# Designing a minibinder for an HK97 gp10 family phage protein

The target is an HK97 gp10 family phage protein from Bacillales.

Target sequence: MPIEFEGLSEFQKDLLELAQETLPRETNRIMGRIGTRATTHVRREARAKVGKNGRGPTGNYYKRIKRGRVFKDKEGKIVTRVINSAPHAHLIEYGHKQVTKDGREVGFVPGKHVMSNGAKNFDNSGDFEKMLSDWLDEMLDSKGL

Starting binder sequence: MAFFSAVLRRDPDDGRGARFELAWPAGFLATALARFVETSPPGSADPREELRRPFLEALRRSR

This is the structural model for those sequences.
Amino acid sequence: MPIEFEGLSEFQKDLLELAQETLPRETNRIMGRIGTRATTHVRREARAKVGKNGRGPTGNYYKRIKRGRVFKDKEGKIVTRVINSAPHAHLIEYGHKQVTKDGREVGFVPGKHVMSNGAKNFDNSGDFEKMLSDWLDEMLDSKGL
Amino acid sequence: MAFFSAVLRRDPDDGRGARFELAWPAGFLATALARFVETSPPGSADPREELRRPFLEALRRSR
């Protein structure tokens, strides 16, 4: 690090101390919140595109879409997942060929792409930046900064 | 480096479903704050606002 860090303002010093004291726990917490918001975007897309009332082929498709736990992987990354546990989620996502018993292709059911479009909607929403800006304010407020 | 993978996977145990991951390097937030300290002049009239813009910019670069 450059030696100019020795010229830090009192605000910068307090901020660095705050970050070092709280960031391991805060990183897990904010990743969980971000994962939940991404899941909300995917659930919304599933409701809009699957089933008569947006409830899925069996009436409950979107309810199968949940956030996974937050964990540290082998490479030290903090990870969460958006998980669709519906048994045929891949067929609904990508589409599938319709074939007869003798193997003739008679049609194709187009994919709905709810997982990929939901992820894209989350990425385009600005929610990631807004949530981290709000988190920064919460941290600063908690210490009177 | 990508904050999330657009690659959809199936459940590794039964081959069903679909999922994707959101991931950060360890120390991601600390790195973003350190970049603010390195790049920001001292002596601001509104230090919270002077922090916010470069902090968010650093986070966007790591997405």

All structures described here, and all gains, losses and neutral effects, are computational estimates rather than measurements.

## Round 1

Q: The binder's Glu38 has no lasting target contact, and its loop residue Pro42 grazes target Gly7, Ser9 and Gln12. Can you tell me whether Glu38→Ile/Pro42→Tyr leaves predicted binding better or worse than at the start?

A: Neither; predicted binding looks about equal, and the starting design remains the running best. Tyr42 rests on target Gly7 and Leu8, while Ile38 stays unengaged. Binder Arg60 loses its salt bridge to target Glu129, perhaps offsetting any gain.

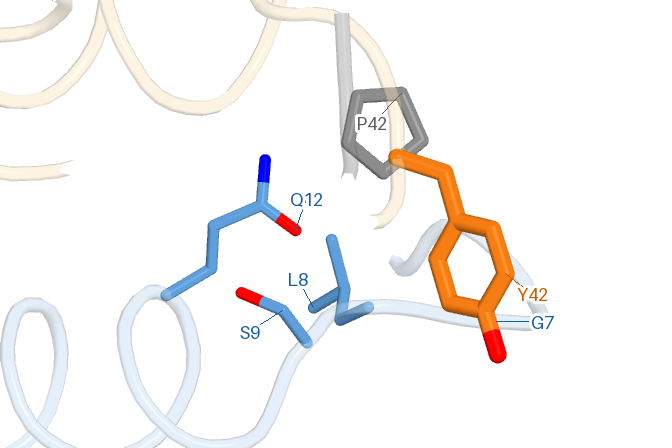
Pro42→Tyr is shown with the old side chain gray, the new one orange, and target Gly7, Leu8, Ser9 and Gln12 blue. Dashes in these pictures mark polar contacts in a single prediction; the text goes by what most predictions agree on, which may be fewer bonds.

## Round 2

Q: Binder Phe4 touches target Ala119 and Asp123. Leu22, on the binder's strand, lies against target Ile34 and Thr80. Does Phe4→His/Leu22→Asp make this a better predicted binder?

A: No, a far worse one is predicted. The variant cannot be placed reliably on the target, so its contacts are unknown. Burying a charge beside Ile34 is a plausible cost, though His4 may contribute.

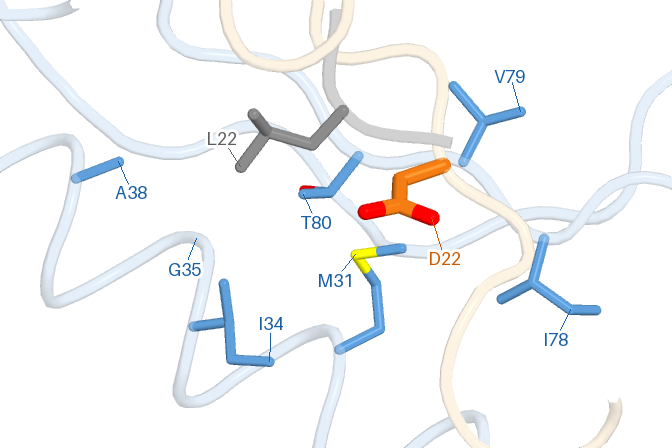
Leu22→Asp is laid onto the earlier design's pose, near target Met31, Ile34 and Thr80.

## Round 3

Q: Binder Ala26 skims target Gly76 and Lys77, while Leu59, in the binder's second helix, meets target Leu132. Might the Ala26→Met/Leu59→Tyr variant be expected to bind more poorly?

A: Yes, poorer binding is expected. Met26 reaches target Ile78, and Tyr59 adds target Phe128 and Glu129. However, binder Trp24 leaves target Ile34 and Phe128, suggesting that the larger side chains disturb existing packing.

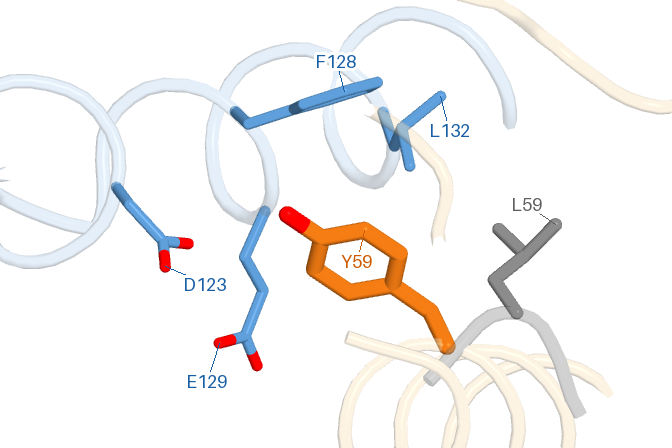
Leu59→Tyr appears beside target Phe128, Glu129 and Leu132.

## Round 4

Q: Binder Leu22 touches target Ile34 and Thr80, and the backbone of binder Ser40 hydrogen-bonds to target Gln12. With Leu22→Phe/Ser40→Arg, is the binder predicted to become less sticky?

A: Yes, it is modelled as less sticky. Phe22 extends to target Ala38 and Phe122, but Arg40 loses the hydrogen bond. That loss or crowding by the ring could be responsible.

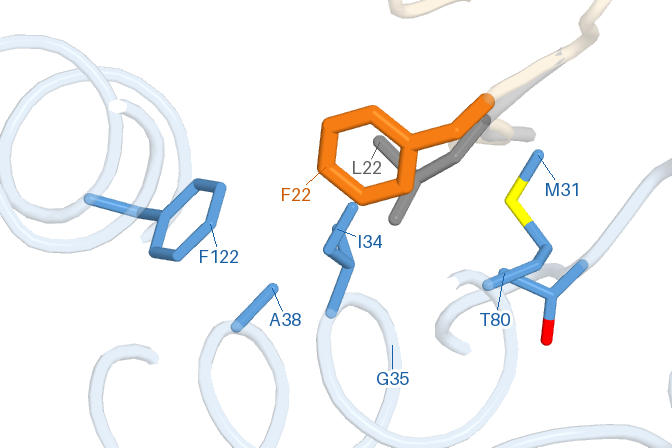
Leu22→Phe is shown among target Ile34, Ala38, Thr80 and Phe122.

## Round 5

Q: Binder Phe4 contacts target Ala119 and Asp123, and Phe55, in the binder's second helix, covers target Trp135 and Leu136. If Phe4→His/Phe55→Asp were made, would you expect a stronger or weaker binder?

A: Weaker, by prediction. Neither new residue holds a contact with the target. Exchanging hydrophobic rings for polar groups probably leaves nonpolar surface uncovered.

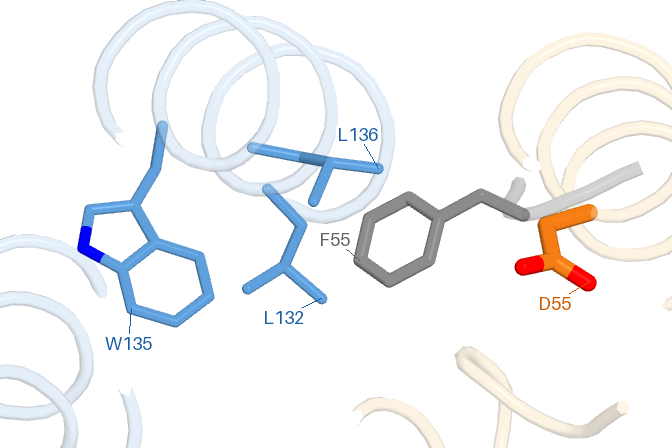
Phe55→Asp appears with target Leu132, Trp135 and Leu136.

## Round 6

Q: The binder's loop residue Leu8 touches target Glu93 and Met115, and its Phe55 meets target Trp135 and Leu136. Can you tell me whether Leu8→Trp/Phe55→Tyr should bind better or worse than the running best?

A: Worse, as computed. Trp8 trades Glu93 for target Tyr94, and Tyr55 hydrogen-bonds to the backbone of target Leu132. That bond may not repay the cost of stripping water from a hydroxyl, and binder Arg60 also loses its salt bridge.

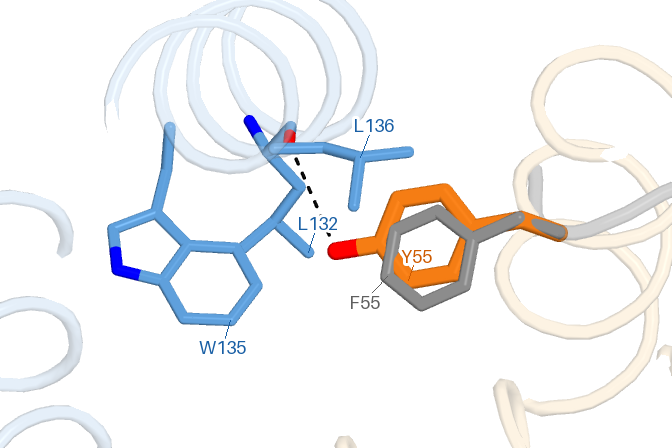
Phe55→Tyr is drawn beside target Leu132, Trp135 and Leu136.

## Round 7

Q: Binder Leu22 lies against target Ile34 and Thr80. Leu29, in the binder's first helix, touches target Leu23, Thr27 and Trp135. Does Leu22→Ile/Leu29→Thr make this a better predicted binder?

A: Yes, predicted binding improves, and both replacements enter the running best. Ile22 contacts target Met31 and Ile34 and keeps the backbone bond to Thr80, while Thr29 retains only Leu23. Binder Trp24 exchanges target Ile34 and Phe128 for Ile78 and Trp135. Isoleucine branches near the backbone and generally suits strands, which may help, but neither replacement is tested alone.

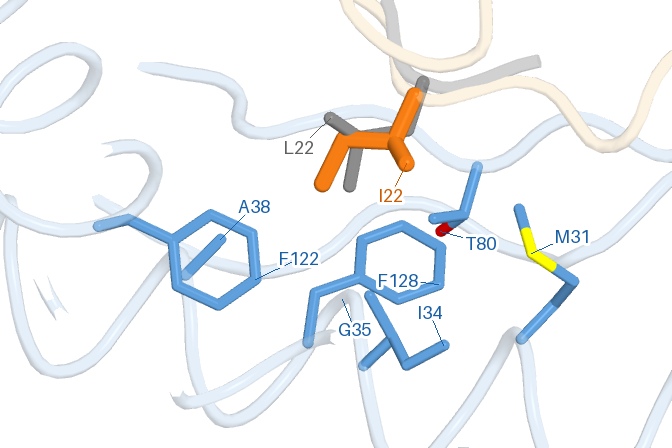
Leu22→Ile is shown among target Met31, Ile34 and Thr80.

## Round 8

Q: The binder's strand residue Ala23 touches target Lys77, and its helical Ala32 has no regular partner. Might Ala23→Arg/Ala32→Val be expected to bind more poorly?

A: Yes, much poorer binding is expected. Arg23 lies on target Val79, Val32 remains unengaged, and binder Trp24 loses target Ile30. These modest changes do not explain so large a drop.

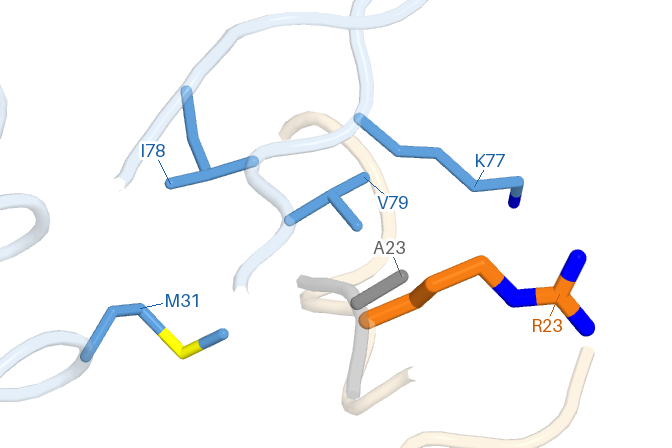
Ala23→Arg appears near target Lys77, Ile78 and Val79.

## Round 9

Q: Binder Phe4 now rests on target Ala119, and binder Pro42 brushes target Gly7 and Gln12. With Phe4→Leu/Pro42→Ala, is the binder predicted to become less sticky?

A: No, it is modelled as about equally sticky, and neither replacement is kept. Leu4 touches target Ala119 and Asp123, while Ala42 only grazes target Ser9. Position 4 appears not to need an aromatic ring.

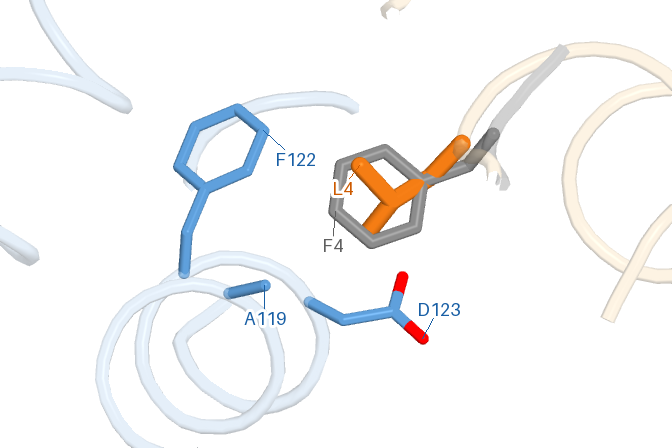
Phe4→Leu is drawn with target Ala119, Phe122 and Asp123.

## Round 10

Q: The binder's strand residue Phe20 nestles among target Val42, Val82, Met115 and Ala119. Its helical Leu33 meets target Leu16, Ala19 and Gln20. If Phe20→Trp/Leu33→Ile were made, would you expect a stronger or weaker binder?

A: Far weaker, by prediction. Trp20 gains target Ala38 and Phe122 but loses Met115, and Ile33 touches target Leu15 and Ala19. Binder Arg10 and Arg16 lose target His90 and Pro87, so the larger ring may be displacing the neighbouring loop.

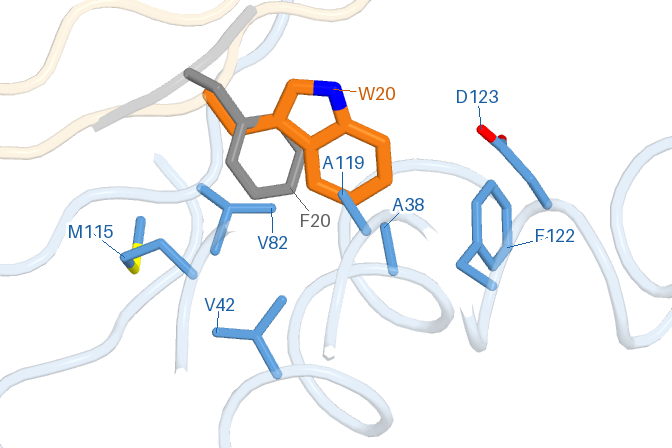
Phe20→Trp is shown among target Ala38, Val42, Val82, Ala119 and Phe122.

## Round 11

Q: Trp24, on the binder's strand, touches target Thr27, Ile30, Met31, Ile78, Leu132 and Trp135. Binder Arg63 forms salt bridges with target Asp123 and Glu129. Can you tell me whether Trp24→Val/Arg63→Tyr should bind better or worse than the running best?

A: Far worse, as computed. Val24 reaches only Met31 and Ile78, and Tyr63 finds no lasting partner. An underfilled hydrophobic pocket and lost charge pairing could both contribute.

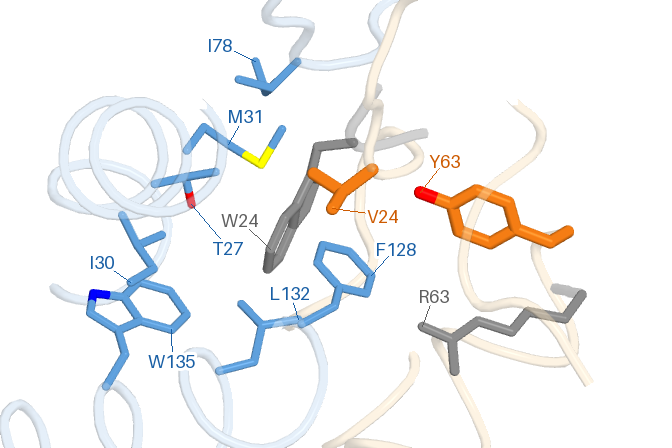
Trp24→Val/Arg63→Tyr appears with target Met31, Ile78, Phe128 and Trp135.

## Round 12

Q: Binder Leu8 touches target Glu93 and Met115. The binder's strand residue Ala18 also meets Met115 and pairs its backbone with target Asn84. Does Leu8→Phe/Ala18→Leu make this a better predicted binder?

A: No, a worse one is predicted. Phe8 sits on target Met115 and Ser116, while Leu18 adds target Ala89, His90, Glu93 and Tyr94. More contact need not help: the added bulk may shield polar groups from water without offering them hydrogen bonds.

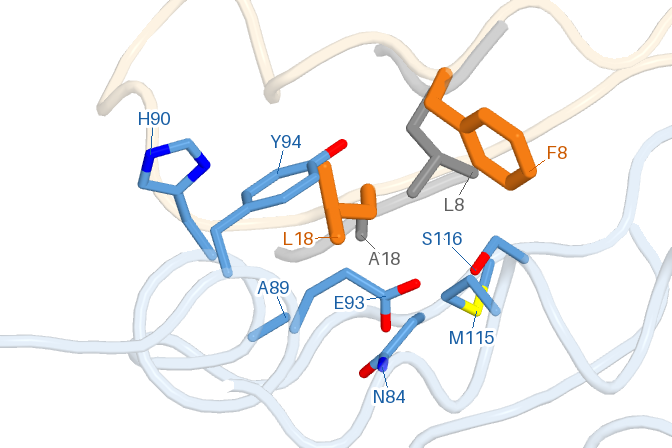
Leu8→Phe/Ala18→Leu is drawn near target His90, Glu93, Tyr94 and Met115.

## Round 13

Q: Flanking the binder's strand, Gly17 makes a backbone hydrogen bond with target Ala86, and Pro25 skims target Lys77. Might Gly17→Phe/Pro25→Tyr be expected to bind more poorly?

A: Yes, much poorer binding is expected. Tyr25 settles on target Gly76 and Lys77, but Phe17 loses the backbone bond and the binder shifts position. Glycine's flexibility and proline's rigidity may each help shape the ends of the strand.

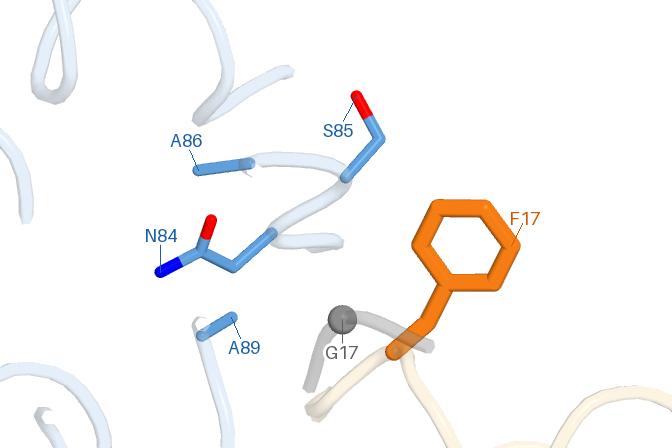
Gly17→Phe is shown beside target Asn84, Ser85 and Ala86.

## Round 14

Q: Binder Gly17 bonds to target Ala86, and binder Trp24 fills the pocket around target Met31 and Trp135. With Gly17→Tyr/Trp24→Val, is the binder predicted to become less sticky?

A: Yes, it is modelled as far less sticky. Tyr17 touches target Ser85 without bonding to Ala86, and the Val24 side chain meets only target Met31 and Phe128. The lost bond and the emptier pocket are both plausible causes.

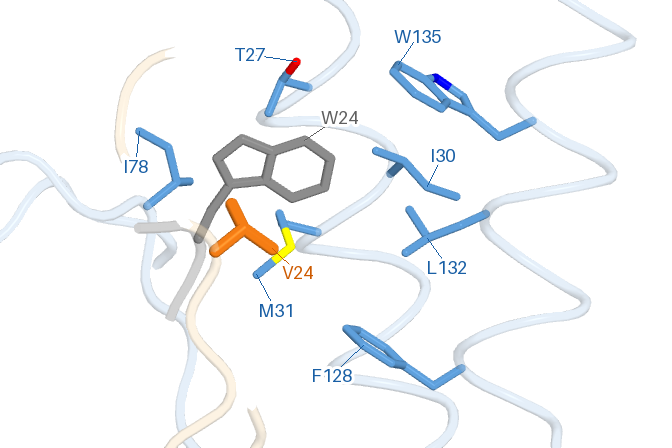
Trp24→Val appears among target Met31, Ile78, Phe128 and Trp135.

## Round 15

Q: Binder Phe20 sits among target Val42, Val82, Met115 and Ala119, while binder Trp24 spans the pocket from target Ile78 to Trp135. If Phe20→Tyr/Trp24→Leu were made, would you expect a stronger or weaker binder?

A: Far weaker, by prediction. Tyr20 hydrogen-bonds to target Asp123 but leaves Val42 and Met115, and the Leu24 side chain touches only target Met31. The new polar bond apparently cannot make up for the lost hydrophobic packing.

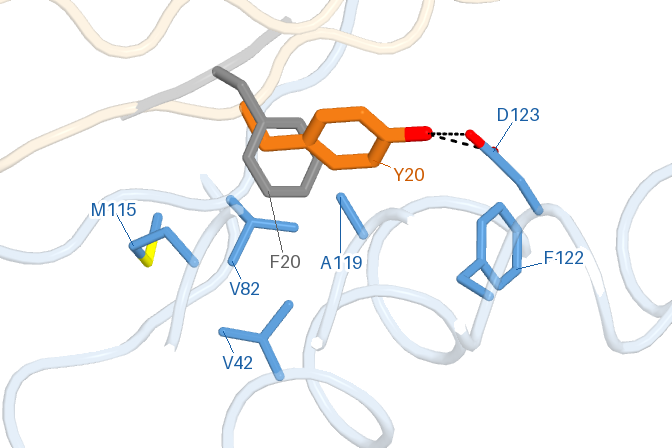
Phe20→Tyr is drawn with target Val42, Val82, Met115 and Asp123.

## Round 16

Q: The binder's loop residue Arg16 leans on target Pro87, and its Ile22 on target Met31 and Ile34. Can you tell me whether Arg16→Ala/Ile22→Leu should bind better or worse than the running best?

A: Worse, as computed. Ala16 loses Pro87, and Leu22 returns to target Ile34 and Thr80, giving up Met31. Like round 7, this fits a preference for isoleucine, although shortening Arg16 could also explain it.

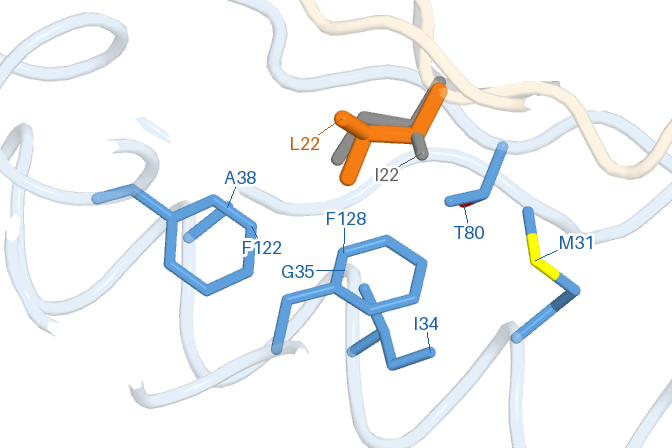
Ile22→Leu is shown near target Met31, Ile34 and Thr80.

## Round 17

Q: The binder's strand residue Glu21 touches target Val79 and forms a salt bridge with target Arg81. Binder Trp24 occupies the pocket around target Met31. Does Glu21→Arg/Trp24→Leu make this a better predicted binder?

A: No, a far worse one is predicted. Arg21 pairs with target Asp73 but brings its positive charge close to Arg81, and Leu24 again packs against Met31 alone. Repulsion probably compounds the poor pocket filling.

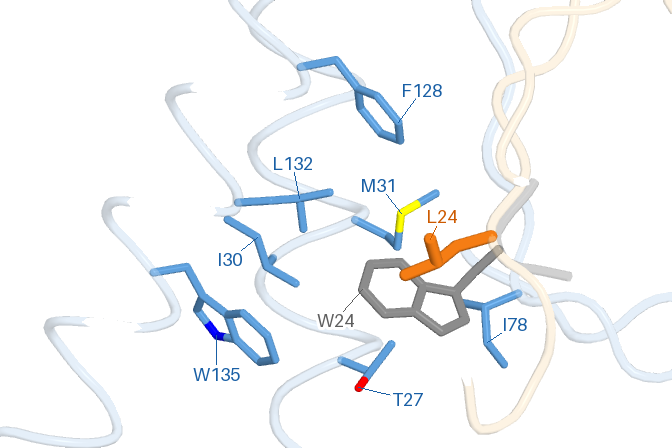
Trp24→Leu appears among target Thr27, Met31, Ile78 and Trp135.

## Round 18

Q: Binder Ala23 touches target Lys77, while its neighbour Trp24 lies in the pocket lined by target Met31, Ile78 and Trp135. Might Ala23→Arg/Trp24→Asp be expected to bind more poorly?

A: Yes, much poorer binding is expected. Arg23 forms salt bridges with target Asp73 and Glu75, but Asp24 rests on Lys77 instead of the pocket, and the binder moves. The backbone bond to Ile78 survives every replacement at position 24, suggesting that the side chain is what matters in these changes.

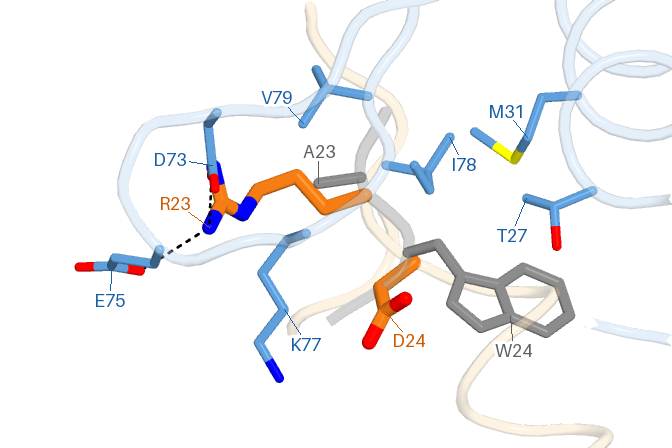
Ala23→Arg/Trp24→Asp is drawn with target Asp73, Glu75, Lys77 and Ile78.

## Round 19

Q: Binder Phe4 rests on target Ala119. Arg52, in the binder's second helix, touches target Ser133 and Leu136 and pairs with target Asp137. With Phe4→Leu/Arg52→Lys, is the binder predicted to become less sticky?

A: No, it is modelled as stickier, and both replacements are kept. Leu4 adds contact with target Asp123, while Lys52 preserves the packing and salt bridge and hydrogen-bonds to Ser133. The neutral result with Leu4 in round 9 points toward lysine as the source of the gain, but that variant also changes Pro42, so the attribution is uncertain.

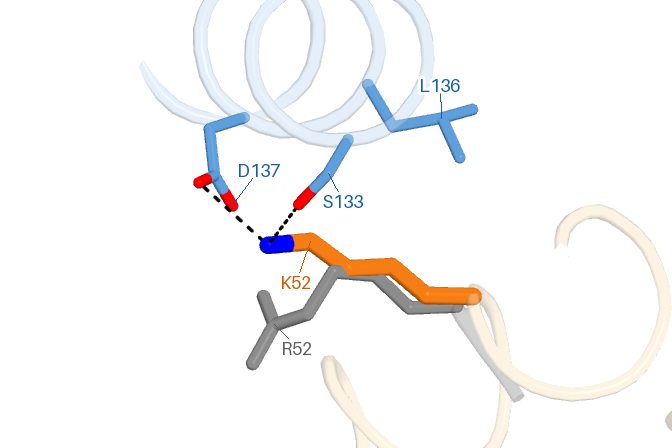
Arg52→Lys is shown beside target Ser133, Leu136 and Asp137.

## What this target wants from a binder

The best design overall carries Phe4→Leu/Leu22→Ile/Leu29→Thr/Arg52→Lys. It is predicted to bind far better than the starting design, with a confidently modelled interface.

Final binder sequence: MAFLSAVLRRDPDDGRGARFEIAWPAGFTATALARFVETSPPGSADPREELKRPFLEALRRSR

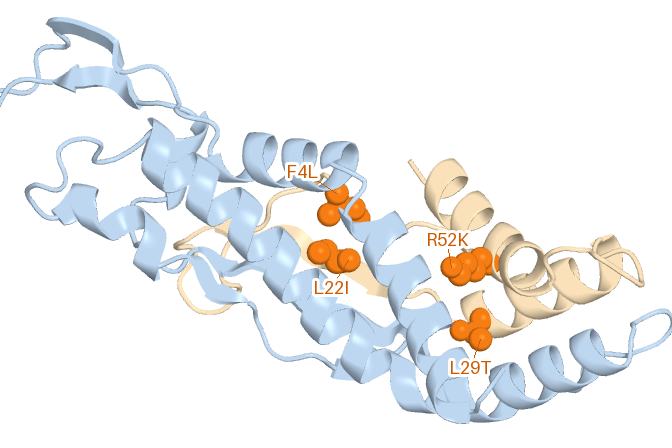
The whole final complex shows the target in pale blue and the binder in pale orange, with side chains that differ from the start as orange spheres.

The predictions favor a binder strand whose positions 18, 20, 22 and 24 pair with the backbone of target Asn84, Val82, Thr80 and Ile78. Its preferred side chains are hydrophobic and closely fitted: phenylalanine at 20, isoleucine at 22 and tryptophan at 24. Every variant lacking Trp24 is predicted to be far worse. Around these anchors, the favored binder keeps Gly17, Ala18 and Ala23 small and places Glu21 opposite target Arg81.

Beyond the strand, the predictions favor hydrophobic binder residues such as Leu4, Leu8, Leu33, Phe55 and Leu59, with the smaller threonine accepted at 29. Positive charges face the target's acids: binder Arg48 pairs with target Asp137 and Asp141, binder Lys52 with Asp137, and binder Arg63 with target Asp123 and Glu129.

Because the replacements come in pairs, rules for single positions remain inferences. Taken together, the predictions argue against placing charges in hydrophobic sites, shrinking Trp24, putting a ring at position 17, or enlarging a well-fitted side chain merely to touch more of the target.